Lecture notes: mutations in a minibinder against a DinB family protein

The target is a DinB family protein from Chloroflexota, and the binder is a 79-residue minibinder.

Target sequence: MLTHEKQFLAARWEKQRNRLKALVAEAEKYRDQEIYRGWKLKEFLAHMSGWDDAVLDALRAHAAGGPMKTPATRGVDAFNAQTVSTRETLDYEHIRREWDRSHELTIQAIRDLPDEKIVQPLTFPWGEFGTVAYLVEIFVDHEEEHAAHLRQWLEEPGRVVSETH

Starting binder, the first reference: MSEEEAMKRLQKTLKELEPLADDPNFVEIAKKRFREVLKEMGIVNALYVGLVKTKKGRIDVIVKPDGEVIVLVHEKIEL

Structure prediction before any mutation:
Amino acid sequence: MLTHEKQFLAARWEKQRNRLKALVAEAEKYRDQEIYRGWKLKEFLAHMSGWDDAVLDALRAHAAGGPMKTPATRGVDAFNAQTVSTRETLDYEHIRREWDRSHELTIQAIRDLPDEKIVQPLTFPWGEFGTVAYLVEIFVDHEEEHAAHLRQWLEEPGRVVSETH
Amino acid sequence: MSEEEAMKRLQKTLKELEPLADDPNFVEIAKKRFREVLKEMGIVNALYVGLVKTKKGRIDVIVKPDGEVIVLVHEKIEL
Repeated sequence: MLTHEKQFLAARWEKQRNRLKALVAEAEKYRDQEIYRGWKLKEFLAHMSGWDDAVLDALRAHAAGGPMKTPATRGVDAFNAQTVSTRETLDYEHIRREWDRSHELTIQAIRDLPDEKIVQPLTFPWGEFGTVAYLVEIFVDHEEEHAAHLRQWLEEPGRVVSETH
Repeated sequence: MSEEEAMKRLQKTLKELEPLADDPNFVEIAKKRFREVLKEMGIVNALYVGLVKTKKGRIDVIVKPDGEVIVLVHEKIEL
């Protein structure tokens, strides 16, 4: 049943986010130190919240049958830079709450997809055409990679992780 | 055959194809195999979505209610 597929995809992303949240909680006492060059915990979370928002917009447009919103078609690096810069003046507590809220909305958008939309391809935030299942896997893998970097960093806070962004 | 049983059969078919995911002819192989399986099942309204890992990324496989098989080849993206 397609209802099971929606629940499976939502649960898979929730599981990964919960693992990442545990690491973020450990990292909070070191939030004045850089994880990646130029990024403290605030920028790390802002980056992920920006993608949550883009995915949410894509899922909502898909559910409604368009029009598609593709905020990352000028380039992933440009989108990442914009995501971080537009949140520069917000404090950590604001970004931390936004990260939770953006996740909750995005997960609910997956669960609320009409059954026929789970099998129909959609346009991704960067313009690629693919399935909801692939979109979810991209972001599960993305968060797993960041979790691995954060775990490594927590072994020796203050030593910047090699940049992959 | 129930929808649930049909979906399990299609998922099993995708699993059997996974070792061939990096074959340059995978798209043709997969379309042919899924069409054969759909013929055997006699189901017009089966729906299926699945992913296969490749060296360069992923492949999406979609079986539509009319029996159309769509195969989308994706390369890894860095976010």

All structures and binding effects described here are inferred by computation; none has been observed in an experiment.

The first variant carries two mutations, Glu75 to Asp in strand 3 and Leu79 to Lys in the C-terminal loop. Together they are predicted to impair binding severely, so the reference stays as it is. In the reference, Glu75 only grazes target Tyr134, while Leu79 sits among target Trp51, Trp126, Ile138, Phe139 and His142, and its backbone hydrogen-bonds to target His165. The variant has no reliably modelled placement, so its contacts cannot be compared. A charged lysine probably suits this largely nonpolar, aromatic pocket poorly, but the pair does not show how much each mutation contributes.

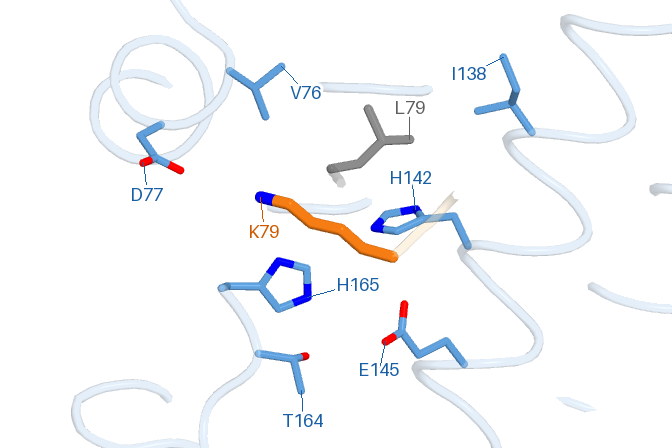
Leu79 to Lys laid onto the earlier design's pose, with the old side chain gray, the new one orange, and target Val76, Asp77, Ile138, His142, Glu145, Thr164 and His165 blue. Here and below, any dashes link polar atoms that lie close in one sampled model; the description keeps to bonds found in a majority of the models.

The next variant has one mutation, His74 to Ile, in strand 3. It is predicted to destabilize the complex by a large margin, and the reference is kept. His74 hydrogen-bonds to target Glu128 and lies against target Tyr134. Isoleucine has no polar side-chain group with which to replace that hydrogen bond, a likely reason for the loss, although the variant's own pose is too uncertain to read.

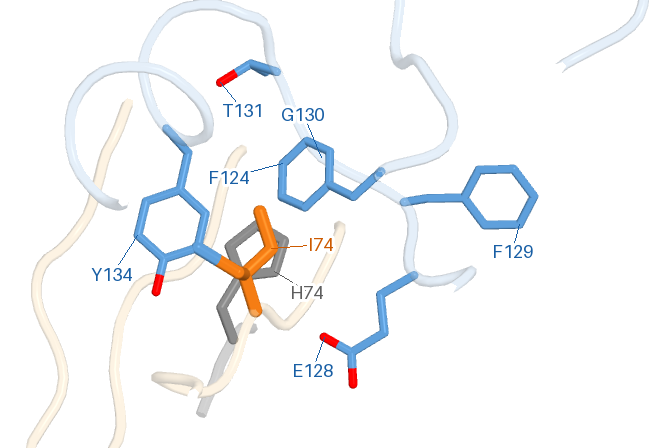
His74 to Ile, with target Phe124, Glu128, Phe129, Gly130, Thr131 and Tyr134.

Leu79 comes up again, now with the mutation Leu79 to Trp. Predicted binding is weaker, and the reference does not change. Tryptophan still touches target Trp51, Ile138, Phe139 and His142, and adds side-chain contact with His165. It loses Trp126 and the backbone hydrogen bond to His165. The pocket accepts an aromatic ring, but this one is probably too bulky to fit as well as leucine.

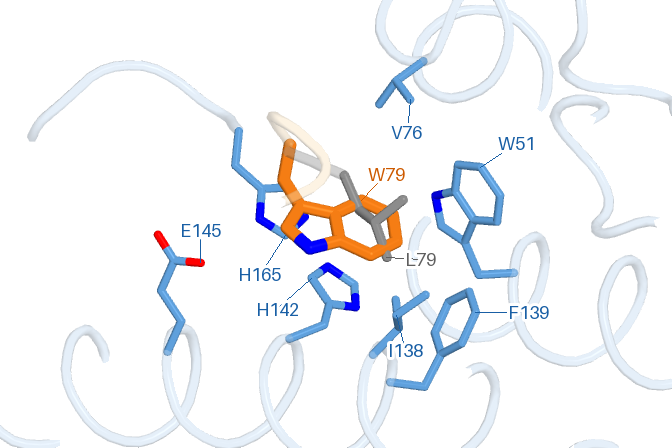
Leu79 to Trp, with target Trp51, Val76, Ile138, Phe139, His142, Glu145 and His165.

In strand 2, the mutation is Ile62 to Leu. This swap is computed to be unfavorable, and Ile62 stays. Both side chains touch target Pro121 and Thr131, so the direct contacts do not explain the result. The visible difference is at a neighbor: binder Val49 loses its contacts with target Val119 and Thr131. Perhaps the changed side-chain shape disturbs the local packing.

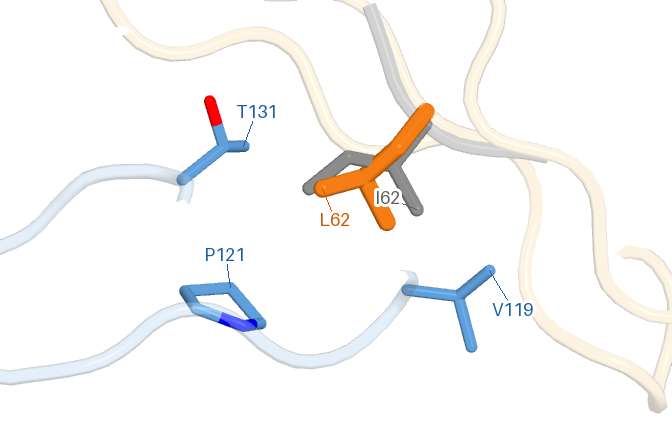
Ile62 to Leu, with target Val119, Pro121 and Thr131.

A double variant follows, with Glu3 to Phe in helix 1 and Arg58 to Lys in strand 2. The combination is predicted to weaken binding, and neither mutation is carried forward. Phe3 gains a nonpolar contact with target Met1, which Glu3 only brushes. Arg58 touches target Tyr134 and Glu137 and forms salt bridges with Glu137 and Asp141; Lys58 keeps Tyr134 and the Glu137 salt bridge but loses the one to Asp141. The lost charge pairing may matter, but the two mutations cannot be separated here.

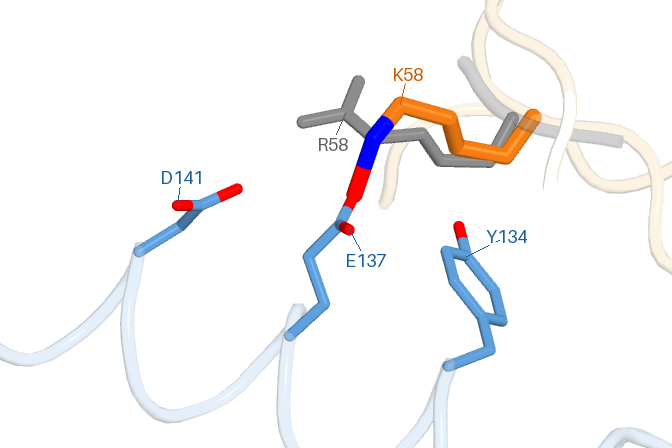
Arg58 to Lys, with target Tyr134, Glu137 and Asp141.

Ile43 to Val is a mutation in a loop. Predicted binding is essentially unchanged, and the reference stands. Neither side chain has a lasting contact with the target, which fits a neutral result for such a small change in size. Binder Glu4 does pick up a contact with target Met1, with no clear benefit.

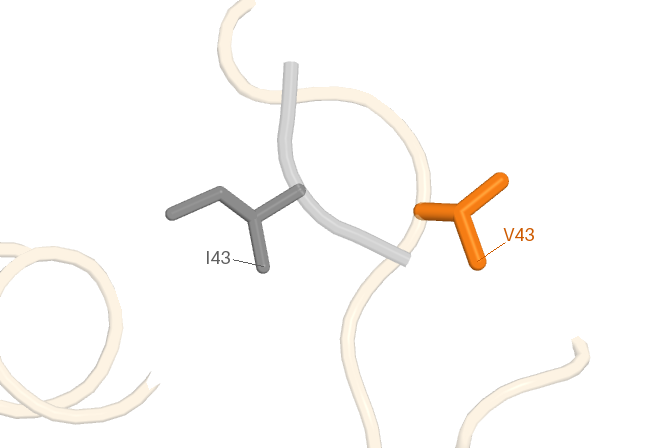
Ile43 to Val, with no target residue close enough to be drawn.

In strand 2, the mutation is Asp60 to Glu. It is predicted to improve binding, and this variant becomes the new reference. Both side chains hydrogen-bond to the backbone and the side chain of target Thr131 and rest against that residue. Glutamate keeps the negative charge on a longer side chain, which may suit the spot better, but the listed contacts do not account for the gain. Binder Leu72 even loses its contact with target Pro121.

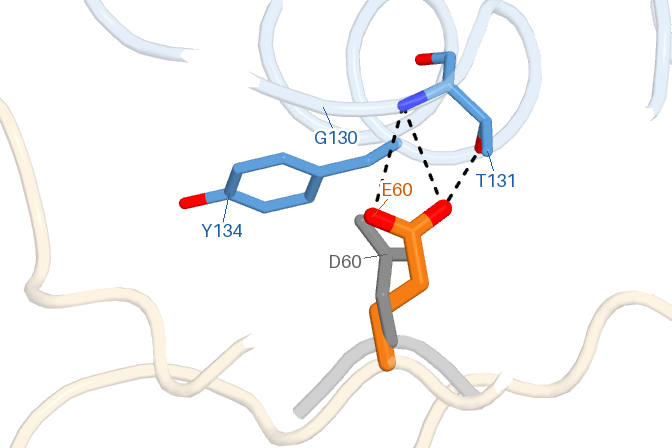
Asp60 to Glu, with target Gly130, Thr131 and Tyr134.

With Glu60 in place, the next mutation is Leu47 to Met, in a loop. Predicted binding is stronger, and Met47 joins the reference. Leu47 touches target Leu2 and Val119, while Met47 in this model keeps only Val119. Elsewhere, Glu60 now reaches target Tyr134 and Leu72 regains Pro121. Methionine's long, flexible, nonpolar side chain may be easier to accommodate here, though the direct contacts alone would not suggest a gain.

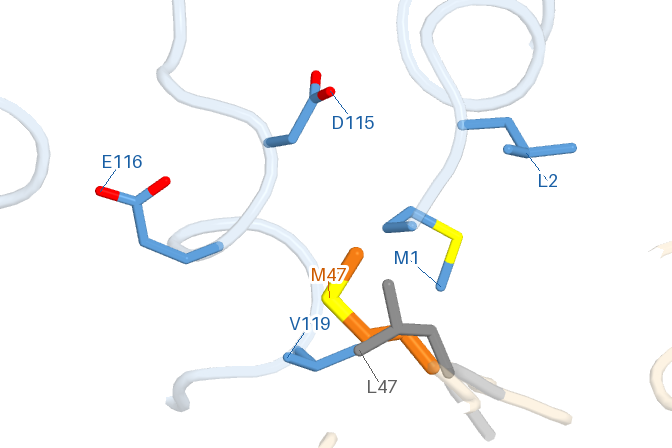
Leu47 to Met, with target Met1, Leu2, Asp115, Glu116 and Val119.

Two mutations come together next: Glu3 to Phe in helix 1 and Ile70 to Met in strand 3. The pair is predicted to strengthen binding, and both enter the reference. Glu3 merely grazes target Leu2, whereas Phe3 lies against Met1 and Leu2. Ile70 has no steady contact, and Met70 reaches target Pro121. Both changes add nonpolar contact, a plausible source of the gain, but nothing here divides the credit between them.

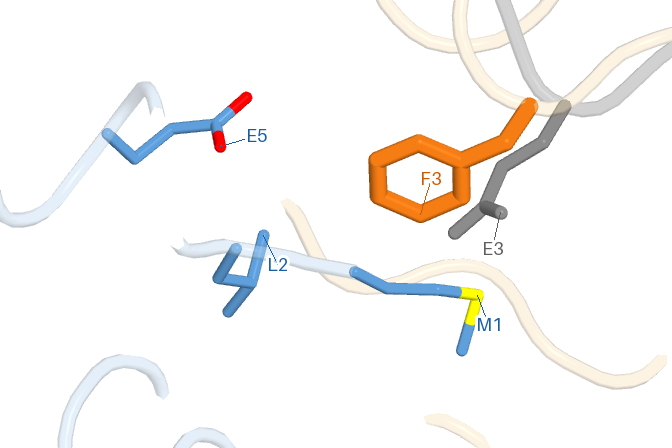
Glu3 to Phe, with target Met1, Leu2 and Glu5.

At the C-terminus, the mutation is now Leu79 to Thr. It is predicted to impair binding, so Leu79 remains. Threonine still meets target Trp126, Ile138, Phe139 and His142, and hydrogen-bonds to His142, but it loses Trp51. Binder Ile62 gains Pro121, Ile77 gains Ile138, and the like-charge approach of Glu78 to target Glu145 disappears. Those apparent benefits do not rescue the variant, probably because threonine is smaller and more polar than this pocket favors.

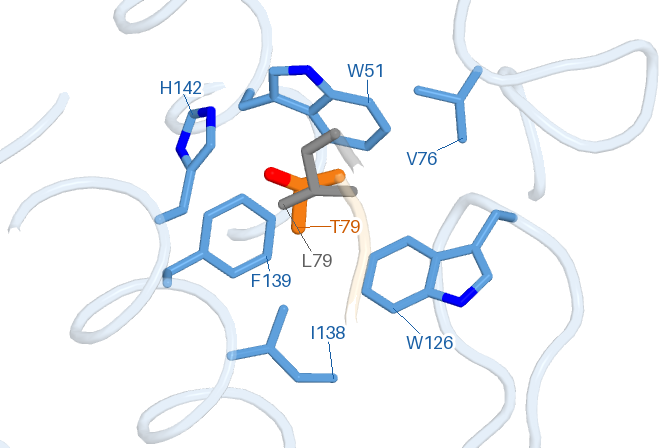
Leu79 to Thr, with target Trp51, Val76, Trp126, Ile138, Phe139 and His142.

Position 47 returns with the mutation Met47 to Ile. The change is computed to be strongly unfavorable, and Met47 is retained. In the current reference Met47 touches target Met1, Leu2, Asp115 and Val119; Ile47 keeps only Leu2. Phe3 also loses its contact with Leu2. Isoleucine is nonpolar too, but it is shorter and branched close to the backbone, so it probably cannot cover the same surface.

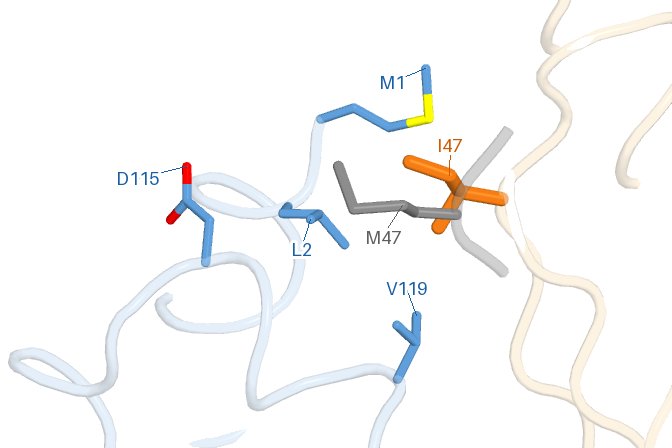
Met47 to Ile, with target Met1, Leu2, Asp115 and Val119.

The next variant combines Tyr48 to Gln in strand 1 with Glu60 to Asp in strand 2. It is predicted to destabilize the complex greatly, and the reference keeps Tyr48 and Glu60. Gln48 gains target Thr131, where Tyr48 has only a marginal contact with Val119. Asp60 keeps the hydrogen bond to the Thr131 side chain but loses the one to its backbone, along with contact with Tyr134. Phe3 and Met47 both lose Leu2, Met47 also loses Val119, and His74 gains contact with Glu128. The shorter acid may reach less well, but the share due to Tyr48 is unknown.

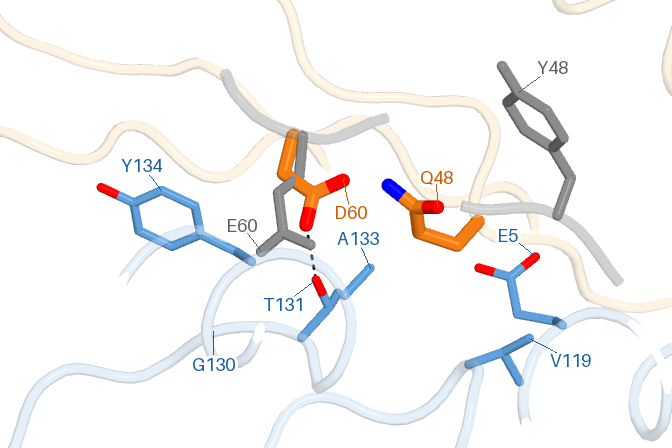
Glu60 to Asp and Tyr48 to Gln, with target Glu5, Val119, Gly130, Thr131, Ala133 and Tyr134.

Two arginines change in the following variant: Arg35 to Lys in helix 2 and Arg58 to Lys in strand 2. Predicted binding barely moves, and the reference is unchanged. Position 35 has no steady target contact with either residue. Lys58 keeps Tyr134 and the salt bridge with Glu137 but gives up the one with Asp141. Retaining the positive charge may be enough here.

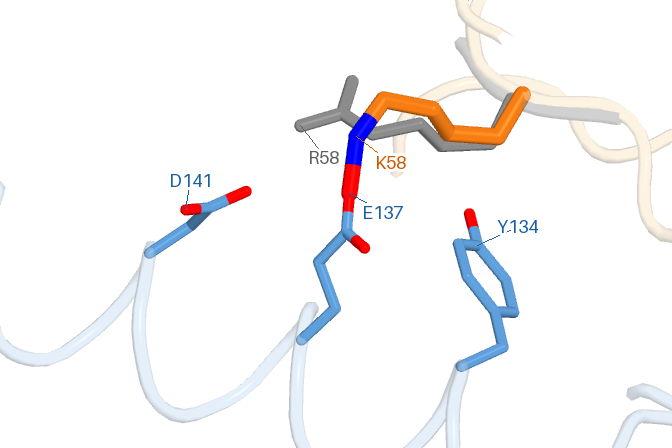
Arg58 to Lys, with target Tyr134, Glu137 and Asp141.

Arg58 to Lys is then made alone. The effect on predicted binding is again about neutral, and Arg58 stays. The contacts change just as before: Tyr134 and the Glu137 salt bridge remain, and the Asp141 salt bridge goes. In this reference, then, the second salt bridge appears to add little. The earlier loss with Phe3 arose in a different background, and its cause remains open.

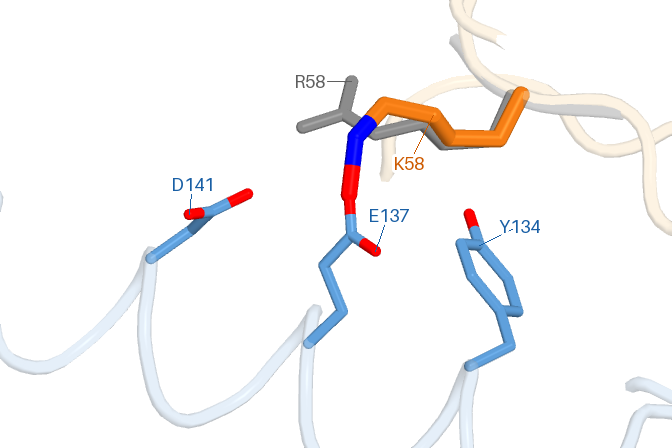
Arg58 to Lys as a single mutation, with target Tyr134, Glu137 and Asp141.

His74 to Ile is now made in the improved reference. It is again predicted to weaken binding by a large margin, and His74 remains. The hydrogen bond to target Glu128 and the contact with Tyr134 are present in the reference, while the variant again lacks a dependable pose. Losing the polar partner for Glu128 is the likely problem in both backgrounds.

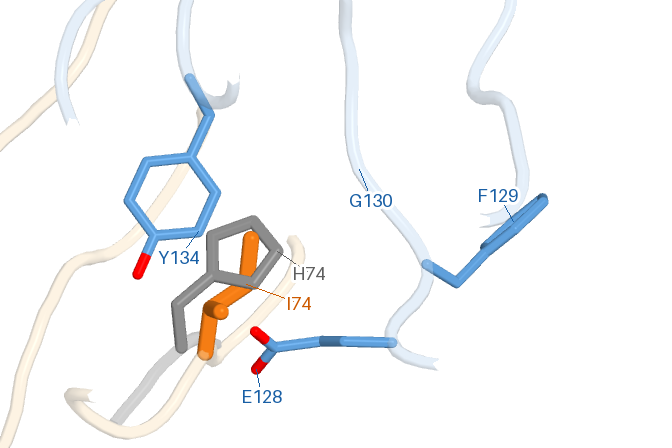
His74 to Ile in the later reference, with target Glu128, Phe129, Gly130 and Tyr134.

The last mutation is Leu51 to Arg, in strand 1. It is predicted to impair binding, and Leu51 is kept. Leucine touches target Tyr134 and Glu137. Arginine keeps both, adds Ala133 and forms a salt bridge with Glu137, while Ile62 gains Pro121. Yet the new side chain also comes close to target Arg12, and this like-charge repulsion may outweigh the gains.

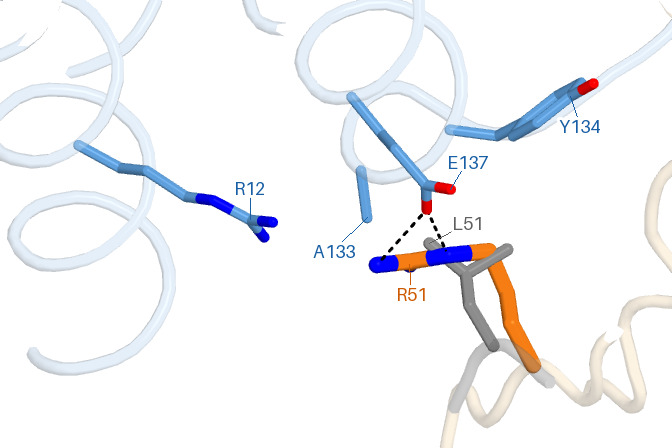
Leu51 to Arg, with target Arg12, Ala133, Tyr134 and Glu137.

The overall best design is therefore the reference carrying Glu3 to Phe, Leu47 to Met, Asp60 to Glu and Ile70 to Met. Its predicted binding is far stronger than that of the starting binder, and its interface is modelled with confidence.

Final binder: MSFEEAMKRLQKTLKELEPLADDPNFVEIAKKRFREVLKEMGIVNAMYVGLVKTKKGRIEVIVKPDGEVMVLVHEKIEL

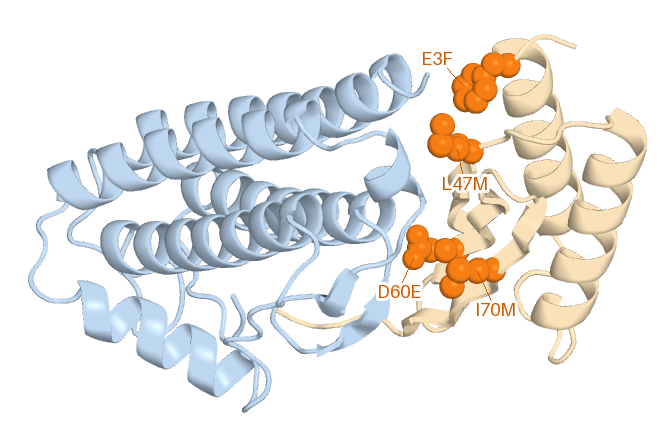
The whole final complex, with the target pale blue, the binder pale orange, and the side chains that differ from the start shown as orange spheres.

For this target, the predictions favor a nonpolar side chain of leucine's size at position 79, in the pocket lined by Trp51, Trp126, Ile138, Phe139 and His142. Tryptophan and threonine both do worse, as does lysine when paired with another mutation. Position 47 favors flexible methionine over leucine, and strongly over isoleucine, beside Met1, Leu2 and Val119. Position 74 needs a polar partner for Glu128, a role histidine fills and isoleucine cannot.

At position 60, the predictions favor an acid that hydrogen-bonds to Thr131, with glutamate better than aspartate; the reverse change is tested only alongside Tyr48 to Gln. Position 58 favors a positive charge facing Glu137, and lysine does about as well as arginine in the later reference. Leucine is preferred over arginine at position 51, and isoleucine over leucine at position 62. Nonpolar residues at positions 3 and 70 look helpful near Met1, Leu2 and Pro121, but their gain is seen only as a pair. The main things to avoid are polar or oversized residues in the position 79 pocket, loss of the polar group at position 74, and a positive charge close to target Arg12. An added contact or salt bridge is not, by itself, a sign of stronger predicted binding.